Designing a nanobody against an NTF2 family protein

An arginine on one of the target's helices stands out in this site, because all three binding loops of the starting nanobody reach it or the tyrosine beside it. The target is a nuclear transport factor 2 (NTF2) family protein from Paenibacillus. Every structure and outcome here comes from prediction, not measurement, and real binding may differ.

Target sequence: MVDVQLFLRRYNEVWNEPDAERRRRRIAELWTEEGAHYMETNAFVGHVAIEDRIRSTYERYVGTGEYIFEIDSSFNYHHDAVRLRWFMVPQSGGNVVAAGTVFILLDQYGRIQTDYQFSDAI

Starting nanobody: QVQLVESGGGLVQAGGSLRLSCAASGYTSSIYAMGWFRQAPGKEREGVAAMDLGLGILLYADSVKGRFTISRDKGKNTVYLQMDSLKPEDTATYYCAANTNSKRAYKWDHWGQGTQVTVSS

This is the structural model for those sequences.
């Protein structure tokens, strides 16, 4: 039985994780070995590609001390699919700077086979 | 060095459409975002739309949401701005810009020469 709230917490944490070793371990726990992370403009398949994307995103937005990623408290889950919304907010406080929706397809063990990110208007 | 070349500007009546193109060349592997900015006479340059490759998202100014669409050519470094339902207040010089700094999001460090868009009433 998939603990969706624990999954969502771990998914959110990996994008804000400063430690490279912990980040890599979390990615291997979250995505299947051939797991795919899709955006409208790019695709990342496998742990190495996904790690590179998450590391560069962390370094560019969070590691600078400027922003942090948060997941909306509401989400949808059924038939091994999760729909969630995320926001990028200034660490100093203030309005949301960027937002997106992620549609996630899980395997029978609760790991991500495929996730699709969509851009949101804010 | 990254070089940006805009094209597609022109004169159009209100309600019409234009499509701007921005071709990037040179050291394009260093591009983390591409965006469109505009500047009307006597006004400050303002952001219009951006493709943030780092986040994998699209950003739009409130004044253009629902009317303008940023996109890019797959496999090439050309970004487009489709401008629909144009209004006289969209009249401006439109600039393509790129962010090539991996650790300074939204710092636009390369700029094209600009292309004029004039929307007549």
């Amino acid at each position: 039985m998939v603990d969706v709230q624990l999954f969502l917490r771990r998914y959110n944490e990996v994008w804000n994780e400063p430690d490279a070793e912990r980040r890599r371990r979390r990615i291997a726990e979250l995505w299947t070995e051939e797991g795919a992370h899709y955006m409208e403009t790019n695709a990342f398949v496998g742990h190495v590609a996904i790690e590179d994307r998450i590391r560069s995103t962390y370094e560019r937005y969070v590691g600078t001390g400027e922003y942090i990623f948060e997941i909306d408290s509401s989400f949808n889950y059924h038939h091994d699919a999760v729909r969630l919304r995320w926001f990028m907010v200034p660490q100093s406080g203030g309005n949301v700077v960027a937002a997106g929706t992620v549609f996630i397809l899980l395997d029978q063990y609760g790991r991500i086979q495929t996730d699709y990110q969509f851009s949101d208007a804010i | 060095q990254v070089q940006l070349v805009e094209s597609g500007g022109g004169l159009v009546q209100a309600g019409g459409s234009l499509r701007l193109s921005c071709a990037a060349s040179g050291y394009t592997s260093s591009i983390y975002a591409m965006g469109w900015f505009r500047q009307a006479p006597g006004k400050e340059r303002e952001g219009v739309a951006a493709m943030d490759l780092g986040l994998g998202i699209l950003l739009y100014a409130d004044s253009v949401k629902g009317r303008f669409t940023i996109s890019r050519d797959k496999g090439k470094n050309t970004v487009y701005l489709q401008m629909d339902s144009l209004k006289p207040e969209d009249t401006a010089t439109y600039y393509c810009a790129a962010n090539t700094n991996s650790k300074r999001a939204y710092k636009w460090d390369h700029w094209g020469q600009g292309t004029q868009v004039t929307v007549s009433s």

Numbering runs sequentially along each chain, without an antibody scheme. The arginine is the target's Arg60 and its neighbor is Tyr61. The nanobody's CDR1 and CDR3 loops meet Arg60, while CDR2 reaches Tyr61 and nearby strand residues such as Phe69, Trp86 and Met88. Each step mutates the nanobody and is compared with the current lead, the best design so far.

The first step combines D52N and L59F in CDR2 with N99D and K103H in CDR3, and predicted affinity falls sharply. In the starting design, Asp52 hydrogen bonds to the target's Tyr61, Asn99 bonds to its Arg60, and Lys103 lies against its Glu59. The variant has no reliable binding pose, and the blame cannot be assigned to one mutation.

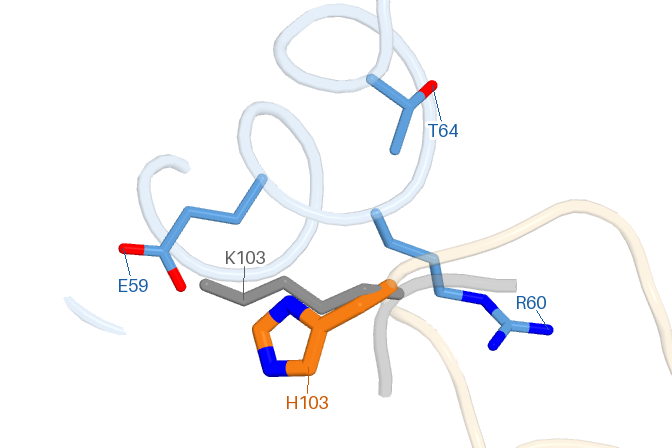
K103H laid onto the earlier pose near Glu59, Arg60 and Thr64, with the old side chain gray, the new one orange and target residues blue. These views use one predicted model apiece and draw its polar contacts as dashes; the description keeps to bonds found in a majority of the models.

Y106F, in CDR3, is predicted to impair binding severely. The original tyrosine rests on the target's Met88, and with phenylalanine no convincing pose emerges. Only a hydroxyl is removed, which suggests that it matters, although the starting contacts do not show why.

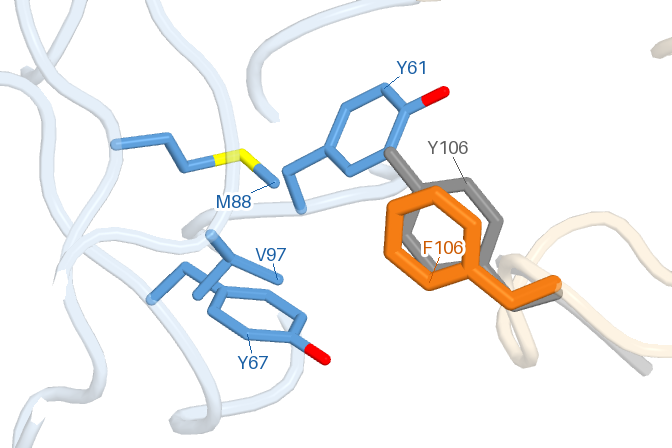
Y106F with the target's Tyr61, Tyr67, Met88 and Val97.

With G54F in CDR2, predicted affinity rises steeply. Glycine offered only a backbone hydrogen bond to the target's Arg53. Phenylalanine keeps it and lays its ring against the target's Arg53, Ser56, Thr57, Arg60 and Tyr61, probably covering helix surface that glycine left bare. The nanobody's Ala105 also gains a backbone bond to Arg60. This variant becomes the current lead.

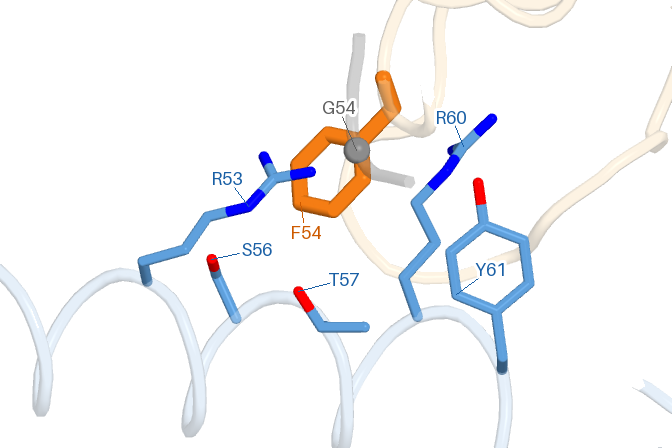
G54F with the target's Arg53, Ser56, Thr57, Arg60 and Tyr61.

N99E leaves predicted affinity about level. A hydrogen bond to the target's Arg60 becomes a salt bridge, and the nanobody's Asp52 forms another, but its Tyr32 and Asn101 lose their contacts with that arginine. The gains and losses may cancel, and the mutation is not kept.

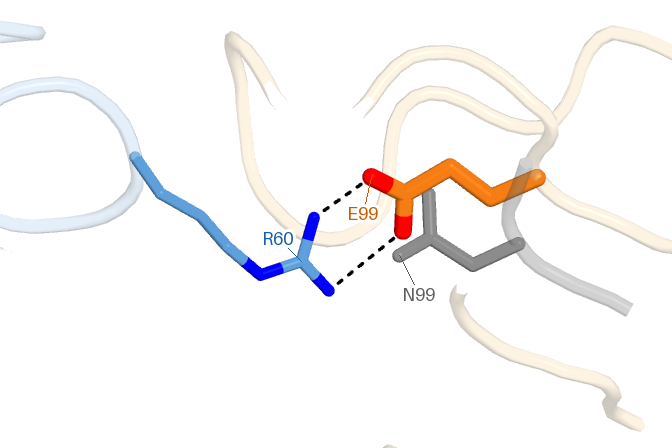
N99E with the target's Arg60.

Next comes L55S in CDR2, and predicted affinity falls a long way. Leucine packs against the target's Tyr61 and Met88, while the serine variant finds no dependable pose. A small polar side chain probably leaves that hydrophobic patch uncovered in this version of the loop.

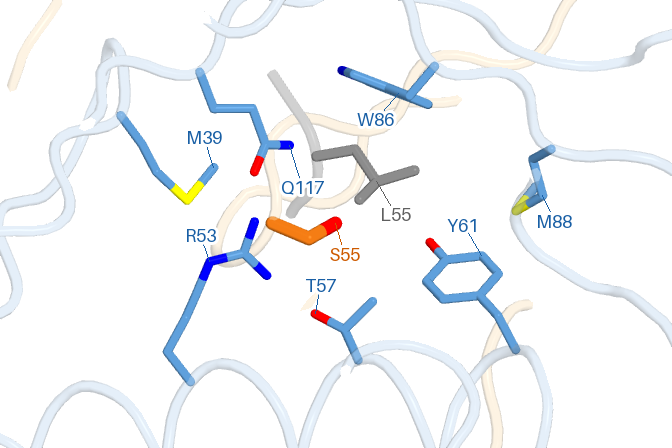
L55S with target residues including Tyr61, Trp86, Met88 and Gln117.

A33D, in CDR1, is predicted to impair binding. Alanine only grazes the target's Arg60, and aspartate forms a salt bridge with it. However, the nanobody's Asn99 and Ala105 lose their hydrogen bonds to Arg60, so the new charge pair may come at the expense of existing partners.

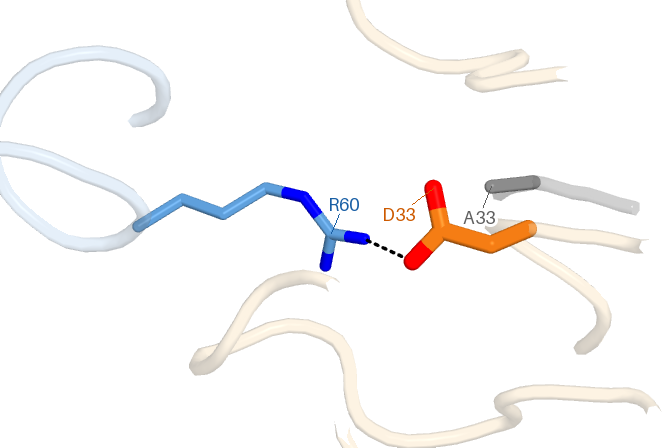
A33D with the target's Arg60.

The following step makes A33D, L55S, G56E and K107T together, and predicted affinity rises. Glu56 keeps the glycine's backbone bond to the target's Ser119 and extends along its Met39, Glu40 and Thr41. It hydrogen bonds to the backbone from Glu40 to Asn42 and to the Thr41 and Asn42 side chains, despite Glu40's like charge. The nanobody's Asp33 and Asp52 both pair with Arg60, Ser55 makes a backbone bond to the target's Gln117, and position 107 has no steady contact before or after.

Two of these mutations were unfavorable alone, so context matters. Glu56 may supply an anchor that makes Leu55 dispensable, but no variant isolates it. All four pass into the current lead.

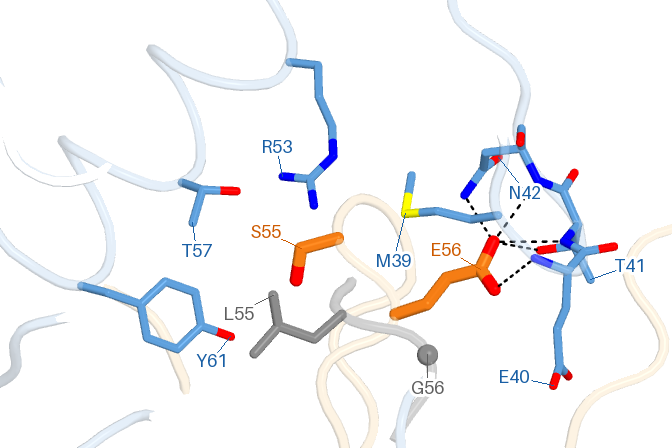
G56E and L55S with target residues including Met39, Glu40, Thr41, Asn42 and Tyr61.

Predicted affinity falls with I57L in CDR2. In the current lead, isoleucine sits against the target's Tyr61, Phe69 and Met88, and leucine trades Phe69 for Trp86. The two are equally large and similarly hydrophobic, so the patch seems to prefer isoleucine's branching.

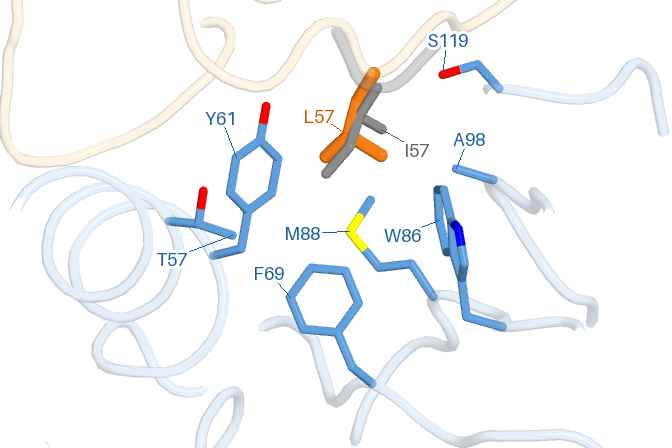
I57L with target residues including Tyr61, Phe69, Trp86 and Met88.

S55V, N99D, N101W and Y106A together are predicted to impair binding greatly, and no reliable pose remains. The two asparagines only brush the target's Arg60, whereas Tyr106 now packs against and hydrogen bonds to its Tyr61. Losing that tyrosine is a plausible cause, though the other mutations may contribute.

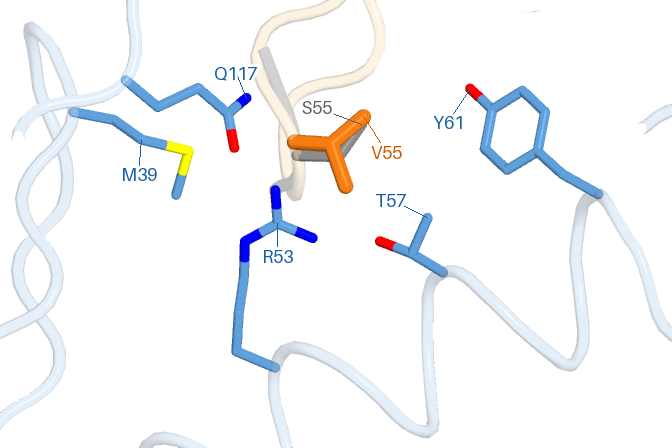
S55V laid onto the earlier pose, with target residues including Met39, Tyr61 and Gln117.

Another step joins D33Q, K103N, A105W and Y106V, and predicted affinity falls heavily. It removes the charges that pair with the target's Arg60 and Glu59, puts a bulky ring where alanine fits against Arg60 and Tyr61, and gives up Tyr106. With no trustworthy pose, these effects cannot be separated.

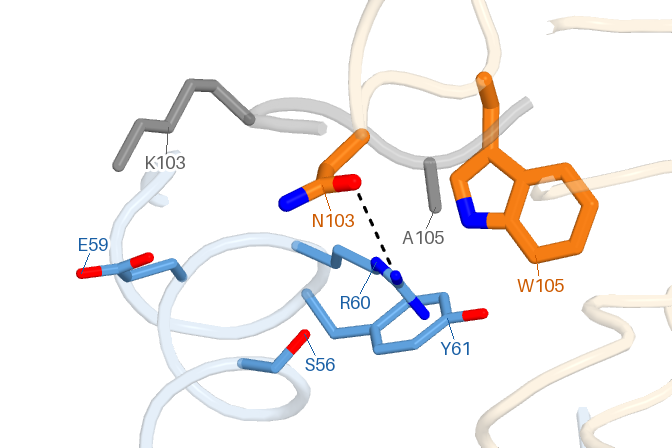
K103N and A105W with the target's Ser56, Glu59, Arg60 and Tyr61.

R104H, in CDR3, is predicted to impair binding. Arginine lies on the target's Thr64 and forms a salt bridge with its Glu66. Histidine, shorter and mostly neutral, makes no lasting contact, and the backbone bond from neighboring Ala105 to Arg60 also goes. Reach and positive charge both appear useful here.

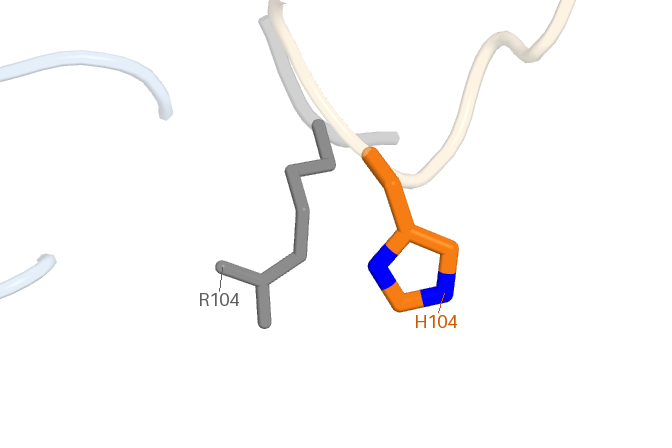
R104H with the old binder laid onto the new pose, and no target residue near enough to draw.

When Y32D, L53N, E56H and Y106L are combined, predicted affinity falls steeply. Asp32 scarcely reaches the target's Arg60, where tyrosine packed, and Asn53 loses leucine's backbone bond to the target's Asn42. His56 retains bonds to Thr41 and Ser119 but little else of the glutamate's hydrogen bond network, and Leu106 lets go of Tyr61. The losses span all three loops, so no single one explains the result.

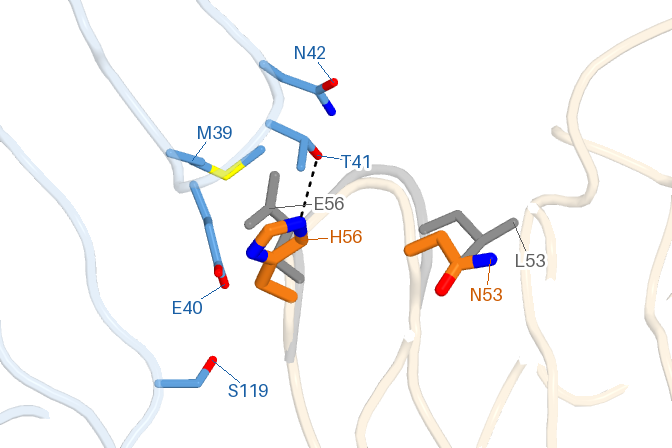
E56H and L53N with the target's Met39, Glu40, Thr41, Asn42 and Ser119.

K103D reverses a charge in CDR3, and predicted affinity falls. Lysine forms a salt bridge with the target's Glu59, while aspartate, probably repelled, holds no steady contact. The nanobody's Arg104 and Ala105 also lose their bonds to Glu66 and Arg60, suggesting that this stretch of loop is held as a unit.

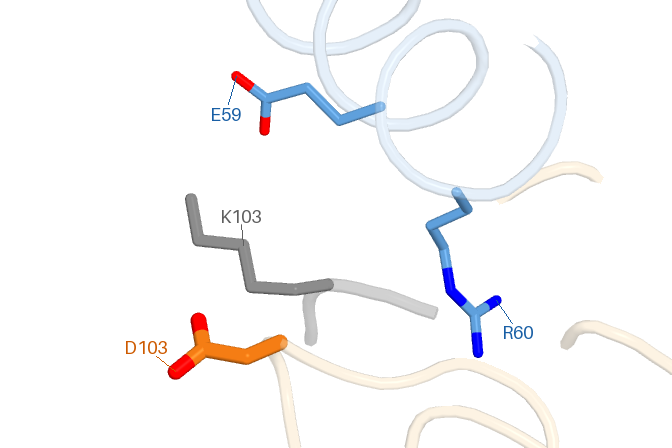
K103D with the target's Glu59 and Arg60.

Back in CDR2, L59F on its own is predicted to impair binding. Leucine rests on the target's Val97, and the larger ring settles on Met88 instead. The nanobody's Tyr32, Arg104 and Ala105 all lose contacts, so the added bulk may shift how the whole domain sits.

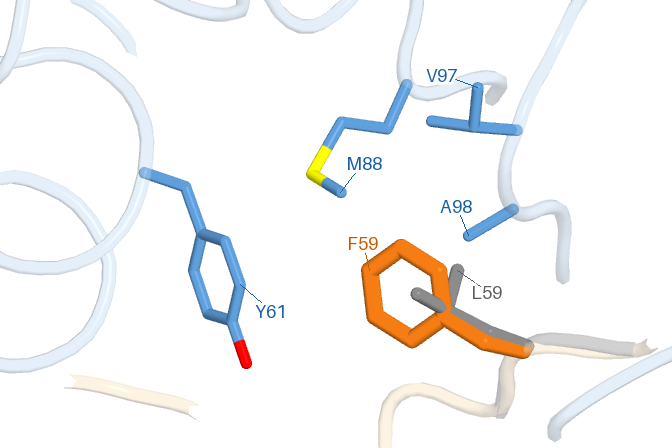
L59F with the target's Tyr61, Met88, Val97 and Ala98.

Tested alone, Y106V makes predicted affinity fall. Tyrosine gives the target's Tyr61 both packing and a hydrogen bond, and valine, short and nonpolar, gives neither. Together with the earlier phenylalanine result, this suggests that the position needs the hydroxyl as well as the ring's reach.

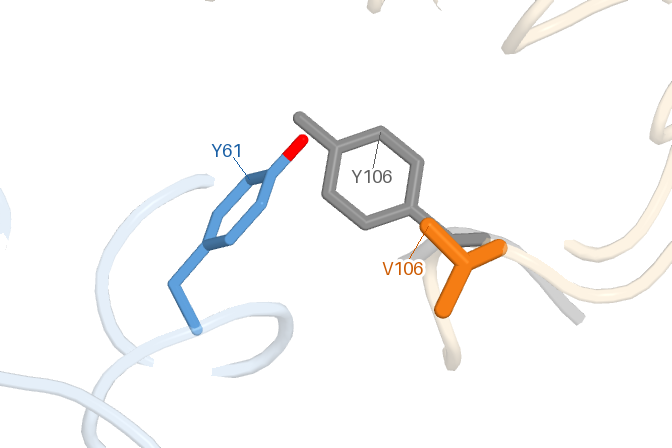
Y106V with the target's Tyr61.

N99T is predicted to improve binding. Asparagine and threonine both make only glancing contact with the target's Arg60, so the contacts do not explain the gain. Threonine might help support the shape of CDR3. It is carried into the current lead.

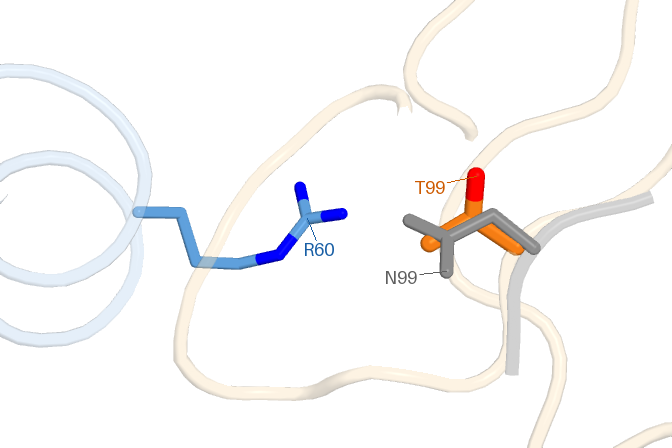
N99T with the target's Arg60.

With S55F, L58Q, S102W and R104Y, predicted affinity falls sharply. The nanobody adopts a different pose, with Phe55 among the target's Tyr61, Phe69, Trp86 and Met88, and Trp102 against its Phe44 and Asp52. Meanwhile Gln58 loses leucine's packing on Ser119, and Tyr104 loses arginine's hold on Thr64 and Glu66. The new aromatic contacts apparently cannot make up for the arrangement they replace.

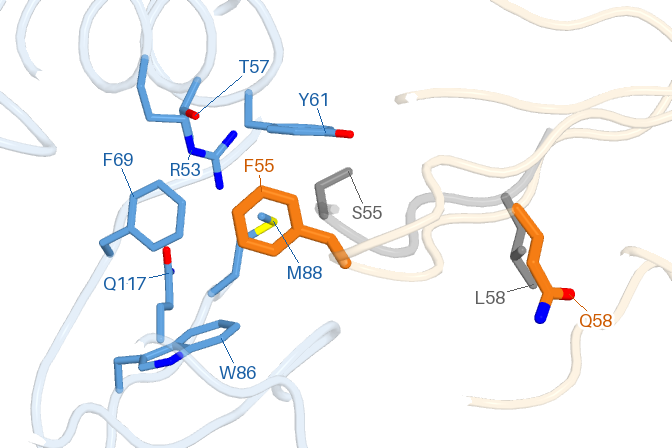
S55F and L58Q with the old binder laid onto the new pose, among target residues including Tyr61, Phe69, Trp86 and Met88.

The best design overall is the one reached with N99T. It carries A33D, G54F, L55S, G56E, N99T and K107T, has a confidently modelled interface, and is predicted to bind far better than the start.

Final nanobody: QVQLVESGGGLVQAGGSLRLSCAASGYTSSIYDMGWFRQAPGKEREGVAAMDLFSEILLYADSVKGRFTISRDKGKNTVYLQMDSLKPEDTATYYCAATTNSKRAYTWDHWGQGTQVTVSS

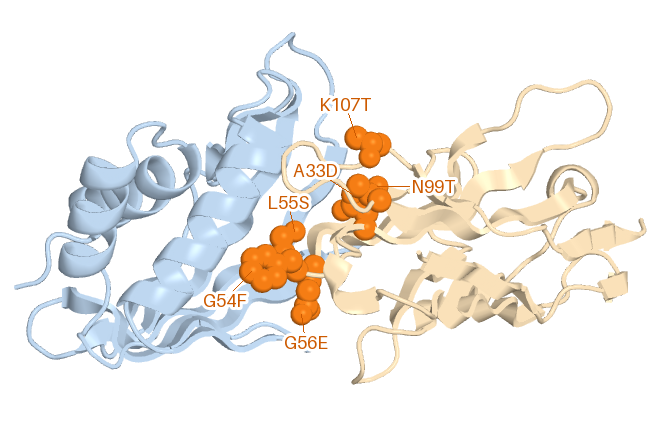
The final complex, with the target pale blue, the nanobody pale orange and side chains that differ from the start as orange spheres.

The predictions favor a binder built around the target's Arg60 and Tyr61. In the best design, the nanobody's Asp33 and Asp52 pair with Arg60 while Tyr32 and a small Ala105 pack against it, and Tyr106 meets Tyr61 with ring and hydroxyl. Long, positive side chains at binder positions 103 and 104 suit the target's Glu59 and Glu66.

In CDR2, the predictions favor phenylalanine at 54, which ends up against the target's Phe44, Arg53 and Ser56, isoleucine at 57 for the Tyr61, Phe69 and Met88 patch, and leucine at 59 for Val97. Glutamate at 56 bonds along the target's Glu40 to Asn42, though it is favored only as part of a set with Asp33, Ser55 and Thr107. Threonine is preferred at 99, for reasons that remain unclear.

The predictions argue against replacing Tyr106, removing the positive charges at 103 and 104, enlarging Leu59, or introducing Ser55 by itself. An extra acid beside Arg60 brings no predicted gain on its own, probably because it disturbs the partners that arginine already has.